# Shaping a helical minibinder against a DarT domain

The surface this binder covers on the Mesorhizobium DarT domain-containing protein spans several helices, strands and loops, mixing hydrophobic patches with charged side chains. The binder has 65 residues and two helices. Every structure and binding effect here comes from computation, not measurement.

Target: MILYHFTSLEMLERIKAEGLTKGEIPLTAYRTINAVWFTTDSDSSGHGLSDNEPLSREDIQKLKAAGLLSASAPDEGIRHIDKRAVRIKVVIPSTDRDLKRWVTWGRKHLERDWFDTLSEVGGGNQKARTWYVCFRTIQPAEFAAIDILRPHPAT

Starting binder: MIIFKDIKEARKRFFDLLNEIFEEEVEEIKKNVKDPKEFRKQYKEVIRQFLKSRALLQDIFNEVE

The two are predicted to dock like this:
């Protein structure tokens, strides 16, 4: 089946060298498992992906409170990484034992409120129906295409 | 600005702090909210805020593709 992964330009060179190796499913506040997220949707919008927007003042305050930003850092002008910049197309057999449909697998393995909230944050139930998770590394040789959708705006 | 000698220790410390905040917020609504429908509504909001904050930390540490 044809699947798409969206990521940043910052991650692209590592992904080309090592494959898709870094993703996770937060099962609870304390437990995650490693998985690569995919969608059947070739459009990057509506999947809860950051898109180089400015951080909100609230988010900047959270980072300051956590000690990740200096208390004297600006309260504006800091931007999200753009995870809509690169689209990676892969072809994975629908019978691959490591490939699972999110709404089937997620409802079975997560608490209901946790599954519902994760799906809502990621884009809602309609978009969540397009999501797949893969529990193995996707090697660079498996990439069918890599498309730069949004080049670096300042470079 | 806080400078850490070990990025893995810094990451662990901040994710541990996030988990502690989540626990405190859940305990607060357990203490103050008796109606089950209102509890579920507020519990889902606590989960939502946790997931947003976690995604932000992951972006900062460049942990997720």
């Amino acid at each position: 089946m044809i699947l798409y992964h969206f990521t940043s330009l910052e991650m692209l060179e590592r992904i080309k060298a090592e494959g898709l190796t870094k993703g996770e499913i937060p099962l609870t506040a304390y437990r995650t498992i490693n998985a690569v997220w995919f969608t059947t949707d070739s459009d990057s919008s509506g999947h809860g992906l950051s898109d180089n927007e400015p951080l909100s003042r609230e988010d900047i305050q959270k980072l300051k409170a956590a000690g990740l930003l200096s208390a004297s850092a600006p309260d504006e002008g800091i931007r999200h990484i753009d995870k809509r910049a690169v689209r990676i197309k892969v072809v994975i057999p629908s019978t691959d034992r490591d490939l699972k449909r999110w709404v089937t697998w997620g409802r079975k393995h997560l608490e209901r409120d946790w599954f519902d909230t994760l799906s809502e944050v990621g884009g809602g139930n309609q978009k969540a129906r397009t999501w797949y998770v893969c529990f193995r590394t996707i090697q660079p040789a498996e990439f069918a295409a890599i498309d730069i959708l949004r080049p670096h705006p300042a470079t | 600005m806080i400078i850490f000698k070990d990025i893995k220790e810094a990451r662990k410390r901040f994710f541990d702090l996030l988990n502690e905040i989540f626990e405190e917020e859940v305990e607060e609504i357990k203490k103050n909210v008796k109606d089950p429908k209102e509890f579920r509504k507020q519990y889902k909001e606590v989960i939502r805020q946790f997931l947003k904050s976690r995604a932000l930390l992951q972006d900062i540490f460049n942990e997720v593709e």

Each candidate changes the binder and is compared with the current lead, initially the starting design.

## 1. Q49N + R54F

In the binder's second helix, Q49 has no stable target contact and R54 forms a salt bridge with target E24. Should I worry that Q49N + R54F will wreck binding?

Result: No, predicted binding improves, and both changes carry forward. F54 lies against target E24, P26 and T32, while binder R11 takes over the salt bridge. N49 makes no lasting contact, so the ring's broader packing is the likelier cause.

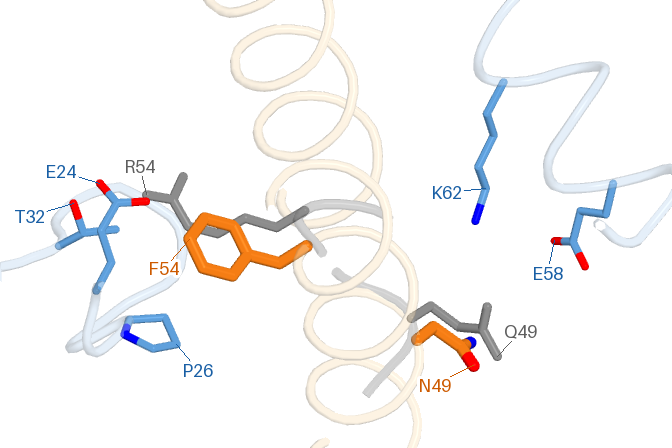
R54F and Q49N near target E24, P26 and T32, with old side chains gray, new ones orange and target residues blue. In every panel, a dashed line is a polar contact in that particular model; a bond that most other predictions lack is treated as absent in the text.

## 2. F14K + I47V

First-helix F14 rests on target K62, L63, A66 and L68; second-helix I47 meets target D113, W114 and T117. Keep, cut or indifferent on F14K + I47V?

Result: Cut; modelled binding worsens. K14 only grazes L68, and V47 loses D113. Either loss of packing could be responsible.

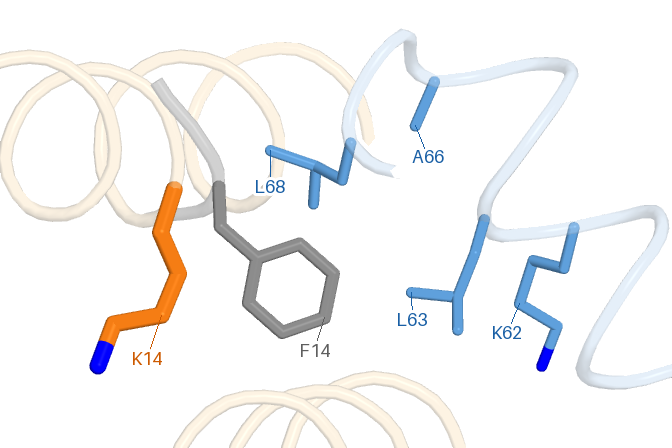
F14K beside target K62, L63, A66 and L68.

## 3. F54L + E63N

Binder F54 covers target E24, P26 and T32. Near the binder's end, E63 touches target I81 and the like-charged E10. Does F54L + E63N hurt or help?

Result: It hurts, by prediction. L54 reaches only P26, and N63 keeps only I81. Removing a charge repulsion would ordinarily help, which casts suspicion on the lost ring.

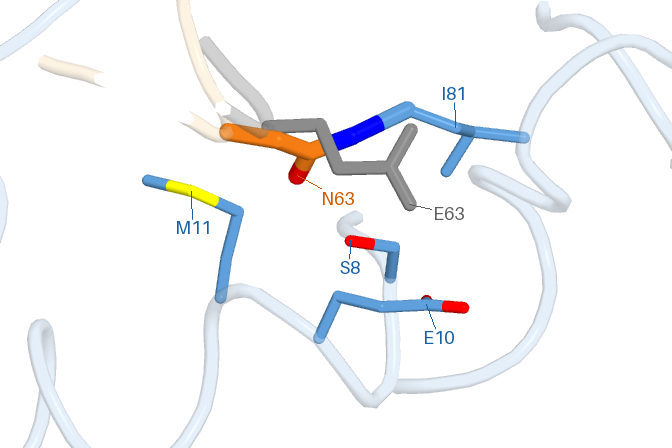
E63N near target E10 and I81.

## 4. F22H + D59E

Binder F22 contacts target A29 and W114. Binder D59 hydrogen-bonds to target S50 and H80, touches I81 and pairs with K83. Does F22H + D59E bind less well than the current lead?

Result: No, it is expected to bind about as well. H22 loses W114. The longer E59 gives up S50 and K83 but keeps H80 and bonds to the I81 backbone, perhaps compensating.

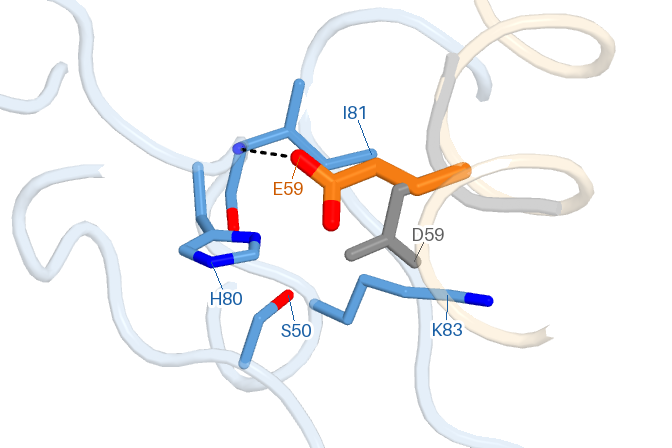
D59E among target S50, H80, I81 and K83.

## 5. L17S + N19S

On the binder's first helix, L17 leans against target K62 and N19 against target Y30. Is L17S + N19S a threat to binding?

Result: No, computed binding improves, and this becomes the current lead. S17 loses steady contact, while S19 keeps Y30 and hydrogen-bonds to the backbone of target A29. That bond may explain the gain, though neither serine is tried alone.

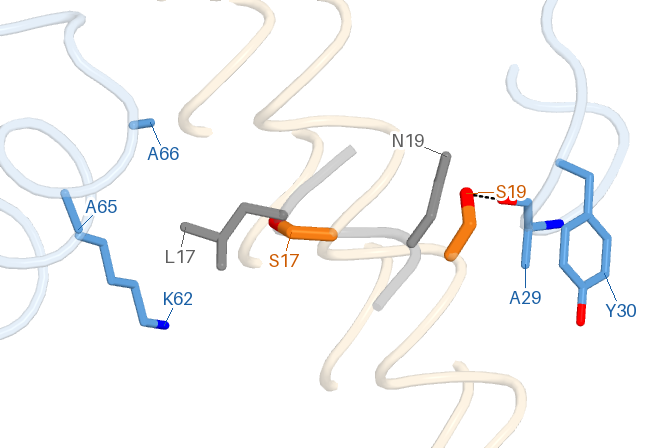
N19S and L17S with target A29, Y30 and K62.

## 6. F14Y + L56V

Binder F14 sits against target K62, A66 and L68, and binder L56 against target D59 and L63. What is the call on F14Y + L56V?

Result: Indifferent; predicted binding is flat. Both retain their partners, with Y14 adding target L63 and V56 adding target L55. Similar side chains seem to do similar work here.

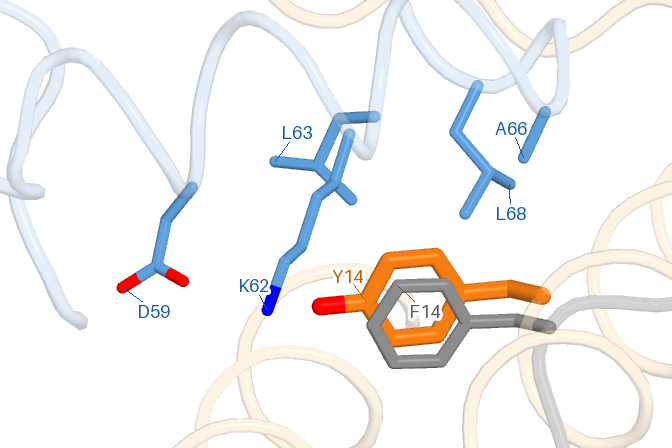
F14Y beside target K62, L63, A66 and L68.

## 7. K52F + L56V

In the second helix, K52 just brushes target V121, while L56 meets target D59 and L63. Will K52F + L56V help or hurt?

Result: Neither, in the model. F52 settles against target D59 and L63, while V56 keeps only L63 and binder I60 loses it. Packing appears to be redistributed rather than increased.

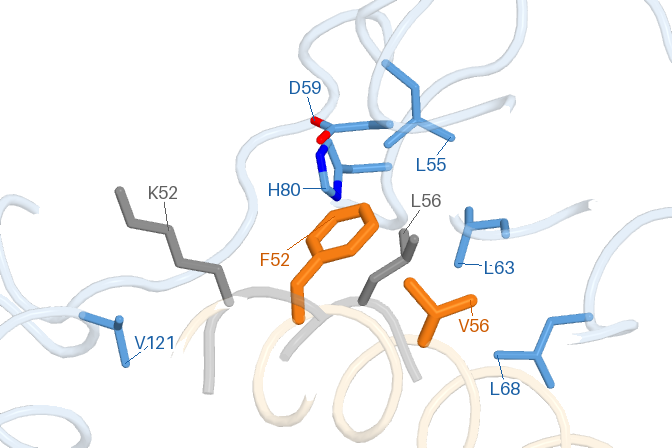
L56V and K52F near target D59, L63 and V121.

## 8. F14Y + E23S

Binder F14 contacts target K62, A66 and L68, and binder E23 hardly reaches target Y30. Is binding weaker with F14Y + E23S?

Result: No, it is predicted to be about equal. Y14 holds A66 and L68 but loses K62, and S23 hydrogen-bonds to Y30. A new hydrogen bond need not bring a net gain.

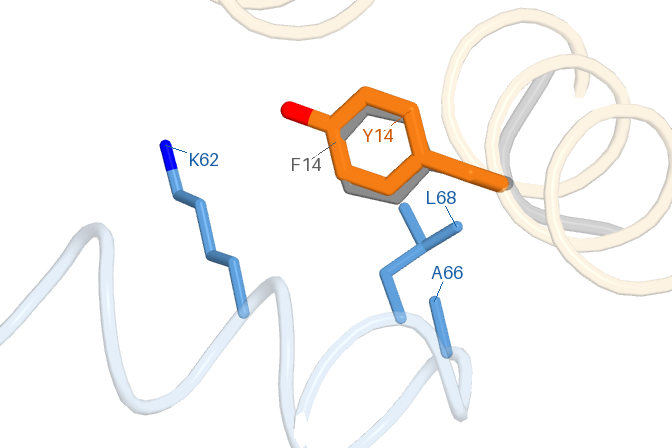
F14Y with target K62, A66 and L68.

## 9. F15L + V64T

Binder F15 lies across target Y30, R31 and T32; V64 has no regular partner. Should F15L + V64T worry me?

Result: No, modelled binding is essentially unchanged. L15 loses all three contacts. T64 touches target E24 and its backbone bonds to target K83, while binder D59 loses its salt bridge. Gains and losses may balance.

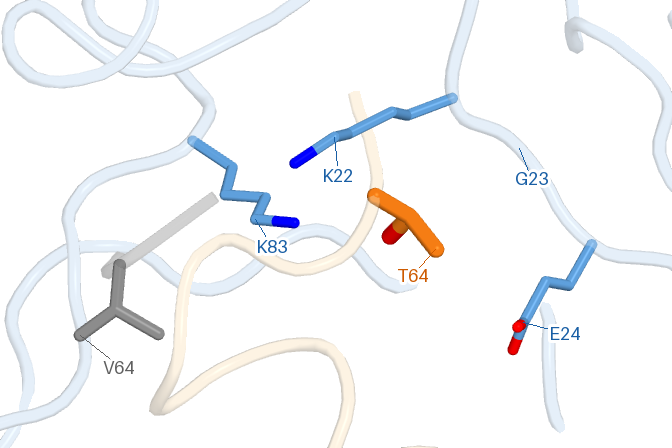
V64T near target E24 and K83, with the old binder overlaid on the new pose.

## 10. R48A + V64L

Second-helix R48 forms a salt bridge with target E120, while V64 has no steady contact. Keep or cut R48A + V64L, or does it matter?

Result: Indifferent; computed binding holds level. A48 only skims target T117 and V121, and L64 finds no partner. The salt bridge seems dispensable, perhaps because water competes for these charges.

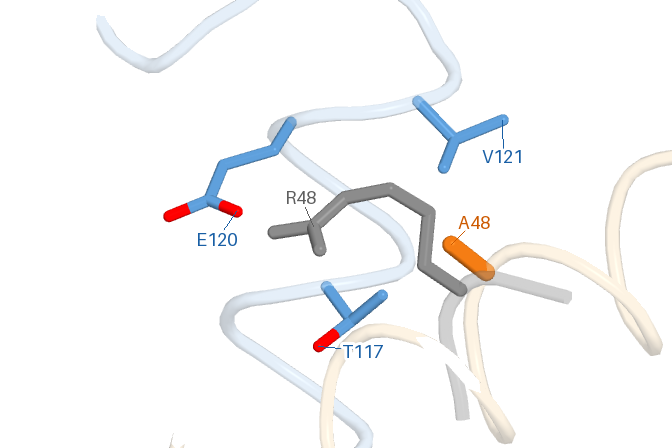
R48A near target T117, E120 and V121.

## 11. I47V + R48N

Binder I47 nestles against target D113, W114 and T117, and its neighbor R48 pairs with target E120. Does I47V + R48N help or hurt?

Result: It is predicted to hurt. V47 again loses D113, N48 loses the salt bridge, and binder Y43 loses its hydrogen bond to target E111. Since R48A was tolerated, the shorter valine is the likelier culprit.

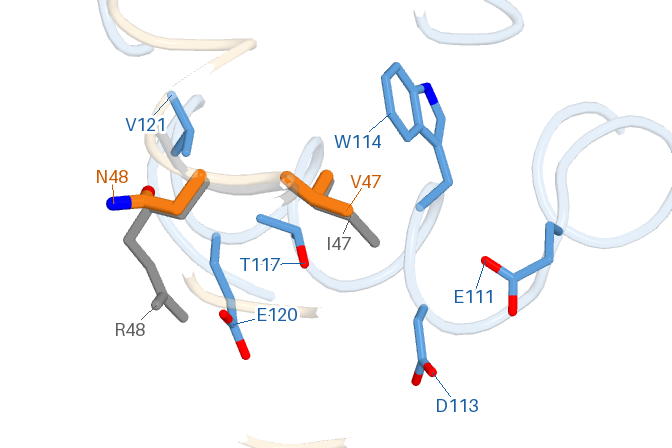
I47V and R48N facing target D113, W114, T117 and E120.

## 12. R13Y + I47M

First-helix R13 scarcely touches target G67, while I47 contacts target D113, W114 and T117. Does R13Y + I47M bind less well than the current lead?

Result: Yes, it is expected to bind less well. Y13 has no stable contact. M47 keeps all three partners, yet binder Y43 loses its bond to target E111, and binder F15 loses target Y30 and T32. Flexible methionine may brace the interface less well than branched isoleucine.

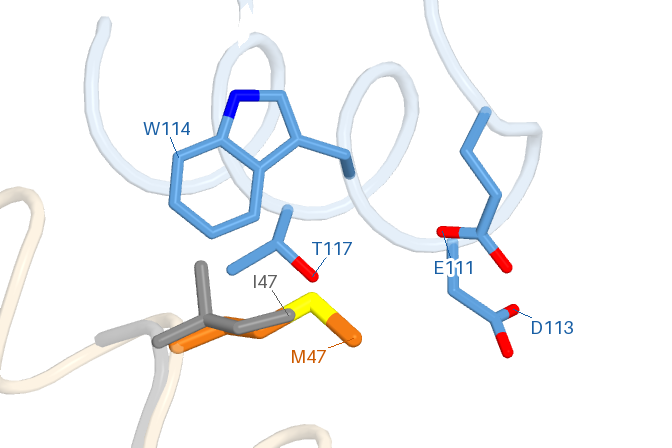
I47M with target E111, D113, W114 and T117.

## 13. A10L + R13Y

Binder A10 touches target L68, and binder R13 grazes target G67. Could A10L + R13Y ruin binding?

Result: No, predicted binding stays much the same. Neither new side chain holds a target contact. R13Y is tolerated here, which points toward I47M as the previous candidate's problem.

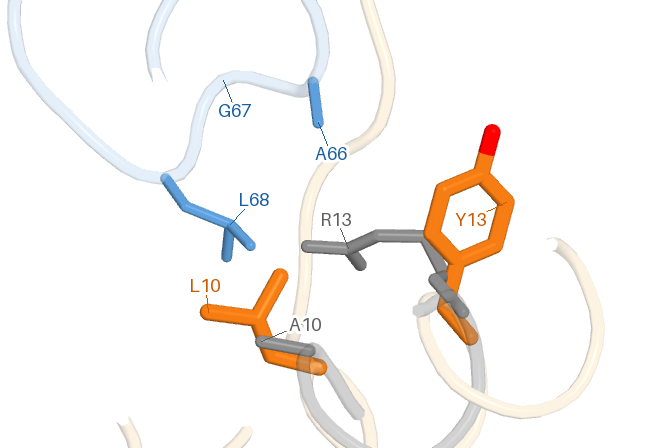
A10L and R13Y near target A66, G67 and L68.

## 14. F15L + D59I

Binder F15 covers target Y30, R31 and T32; binder D59 makes polar contacts with target S50, H80 and K83. What is the verdict on F15L + D59I?

Result: Indifferent; modelled binding is flat. L15 again loses contact. I59 rests against S50 and H80 and forms a backbone-to-backbone hydrogen bond with target I81, so this position apparently needs no charge.

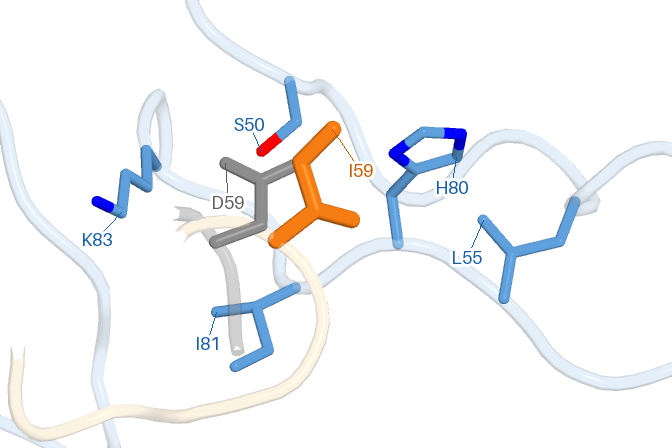
D59I among target S50, H80, I81 and K83.

## 15. M1R + R48K

The binder's first residue, M1, has no settled contact, and R48 pairs with target E120. Does M1R + R48K hurt or help?

Result: Neither, as computed. R1 finds no partner, and K48 exchanges the salt bridge for contact with target V121, further suggesting that the bridge contributes little.

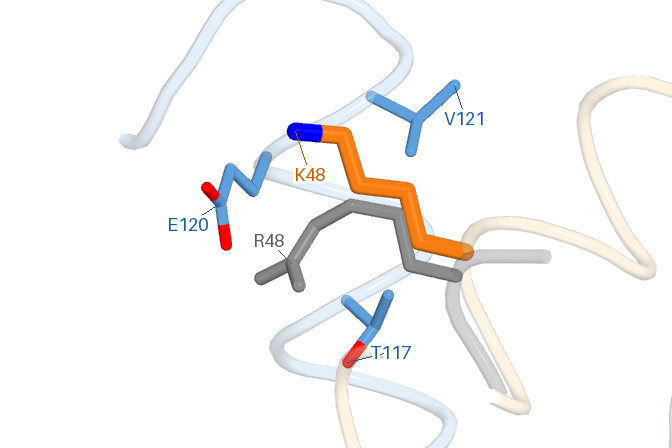
R48K near target T117, E120 and V121.

## 16. E63D + E65W

Binder E63 brushes target I81. The terminal E65 touches target K22, and its backbone bonds to target R14. Does E63D + E65W fall behind the current lead?

Result: No, predicted binding is comparable. D63 grazes K22, while W65 spreads over target M11, R14, I15, L20 and K22, with a backbone bond to K22. The contacts do not explain why this brings no gain.

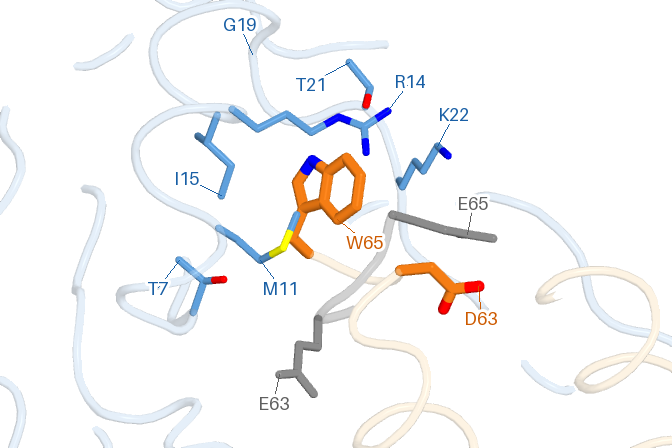
E65W and E63D near target M11, R14, I15 and K22, with the old binder overlaid on the new pose.

## What does this target want from a binder?

The best design is candidate 5, carrying L17S + N19S + Q49N + R54F. It is predicted to bind better than the start, with a confidently modelled interface.

Final binder: MIIFKDIKEARKRFFDSLSEIFEEEVEEIKKNVKDPKEFRKQYKEVIRNFLKSFALLQDIFNEVE

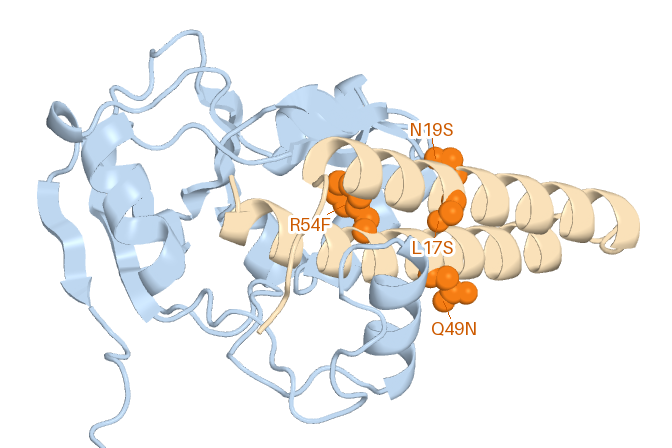
The final complex, with the target pale blue, the binder pale orange and the changed side chains as orange spheres.

Changes always come in pairs, so individual preferences are inferences. The predictions favor isoleucine at binder position 47, against target D113, W114 and T117, and phenylalanine at 54, across target E24, P26 and T32. They also favor an aromatic ring at 14, beside target A66 and L68, and serine at 19, within reach of the target A29 backbone. Binder F50 and L51 flank target W114, and binder R40 and Y43 supply polar contacts to target D113, D116 and E111, though these four positions are never varied.

Binder positions 15, 48, 56, 59 and 64 appear tolerant, and extra bulk at 52 or 65 brings no predicted gain. The changes to avoid are those seen only in candidates with worse predicted binding, above all valine or methionine at 47, and probably leucine at 54 and lysine at 14.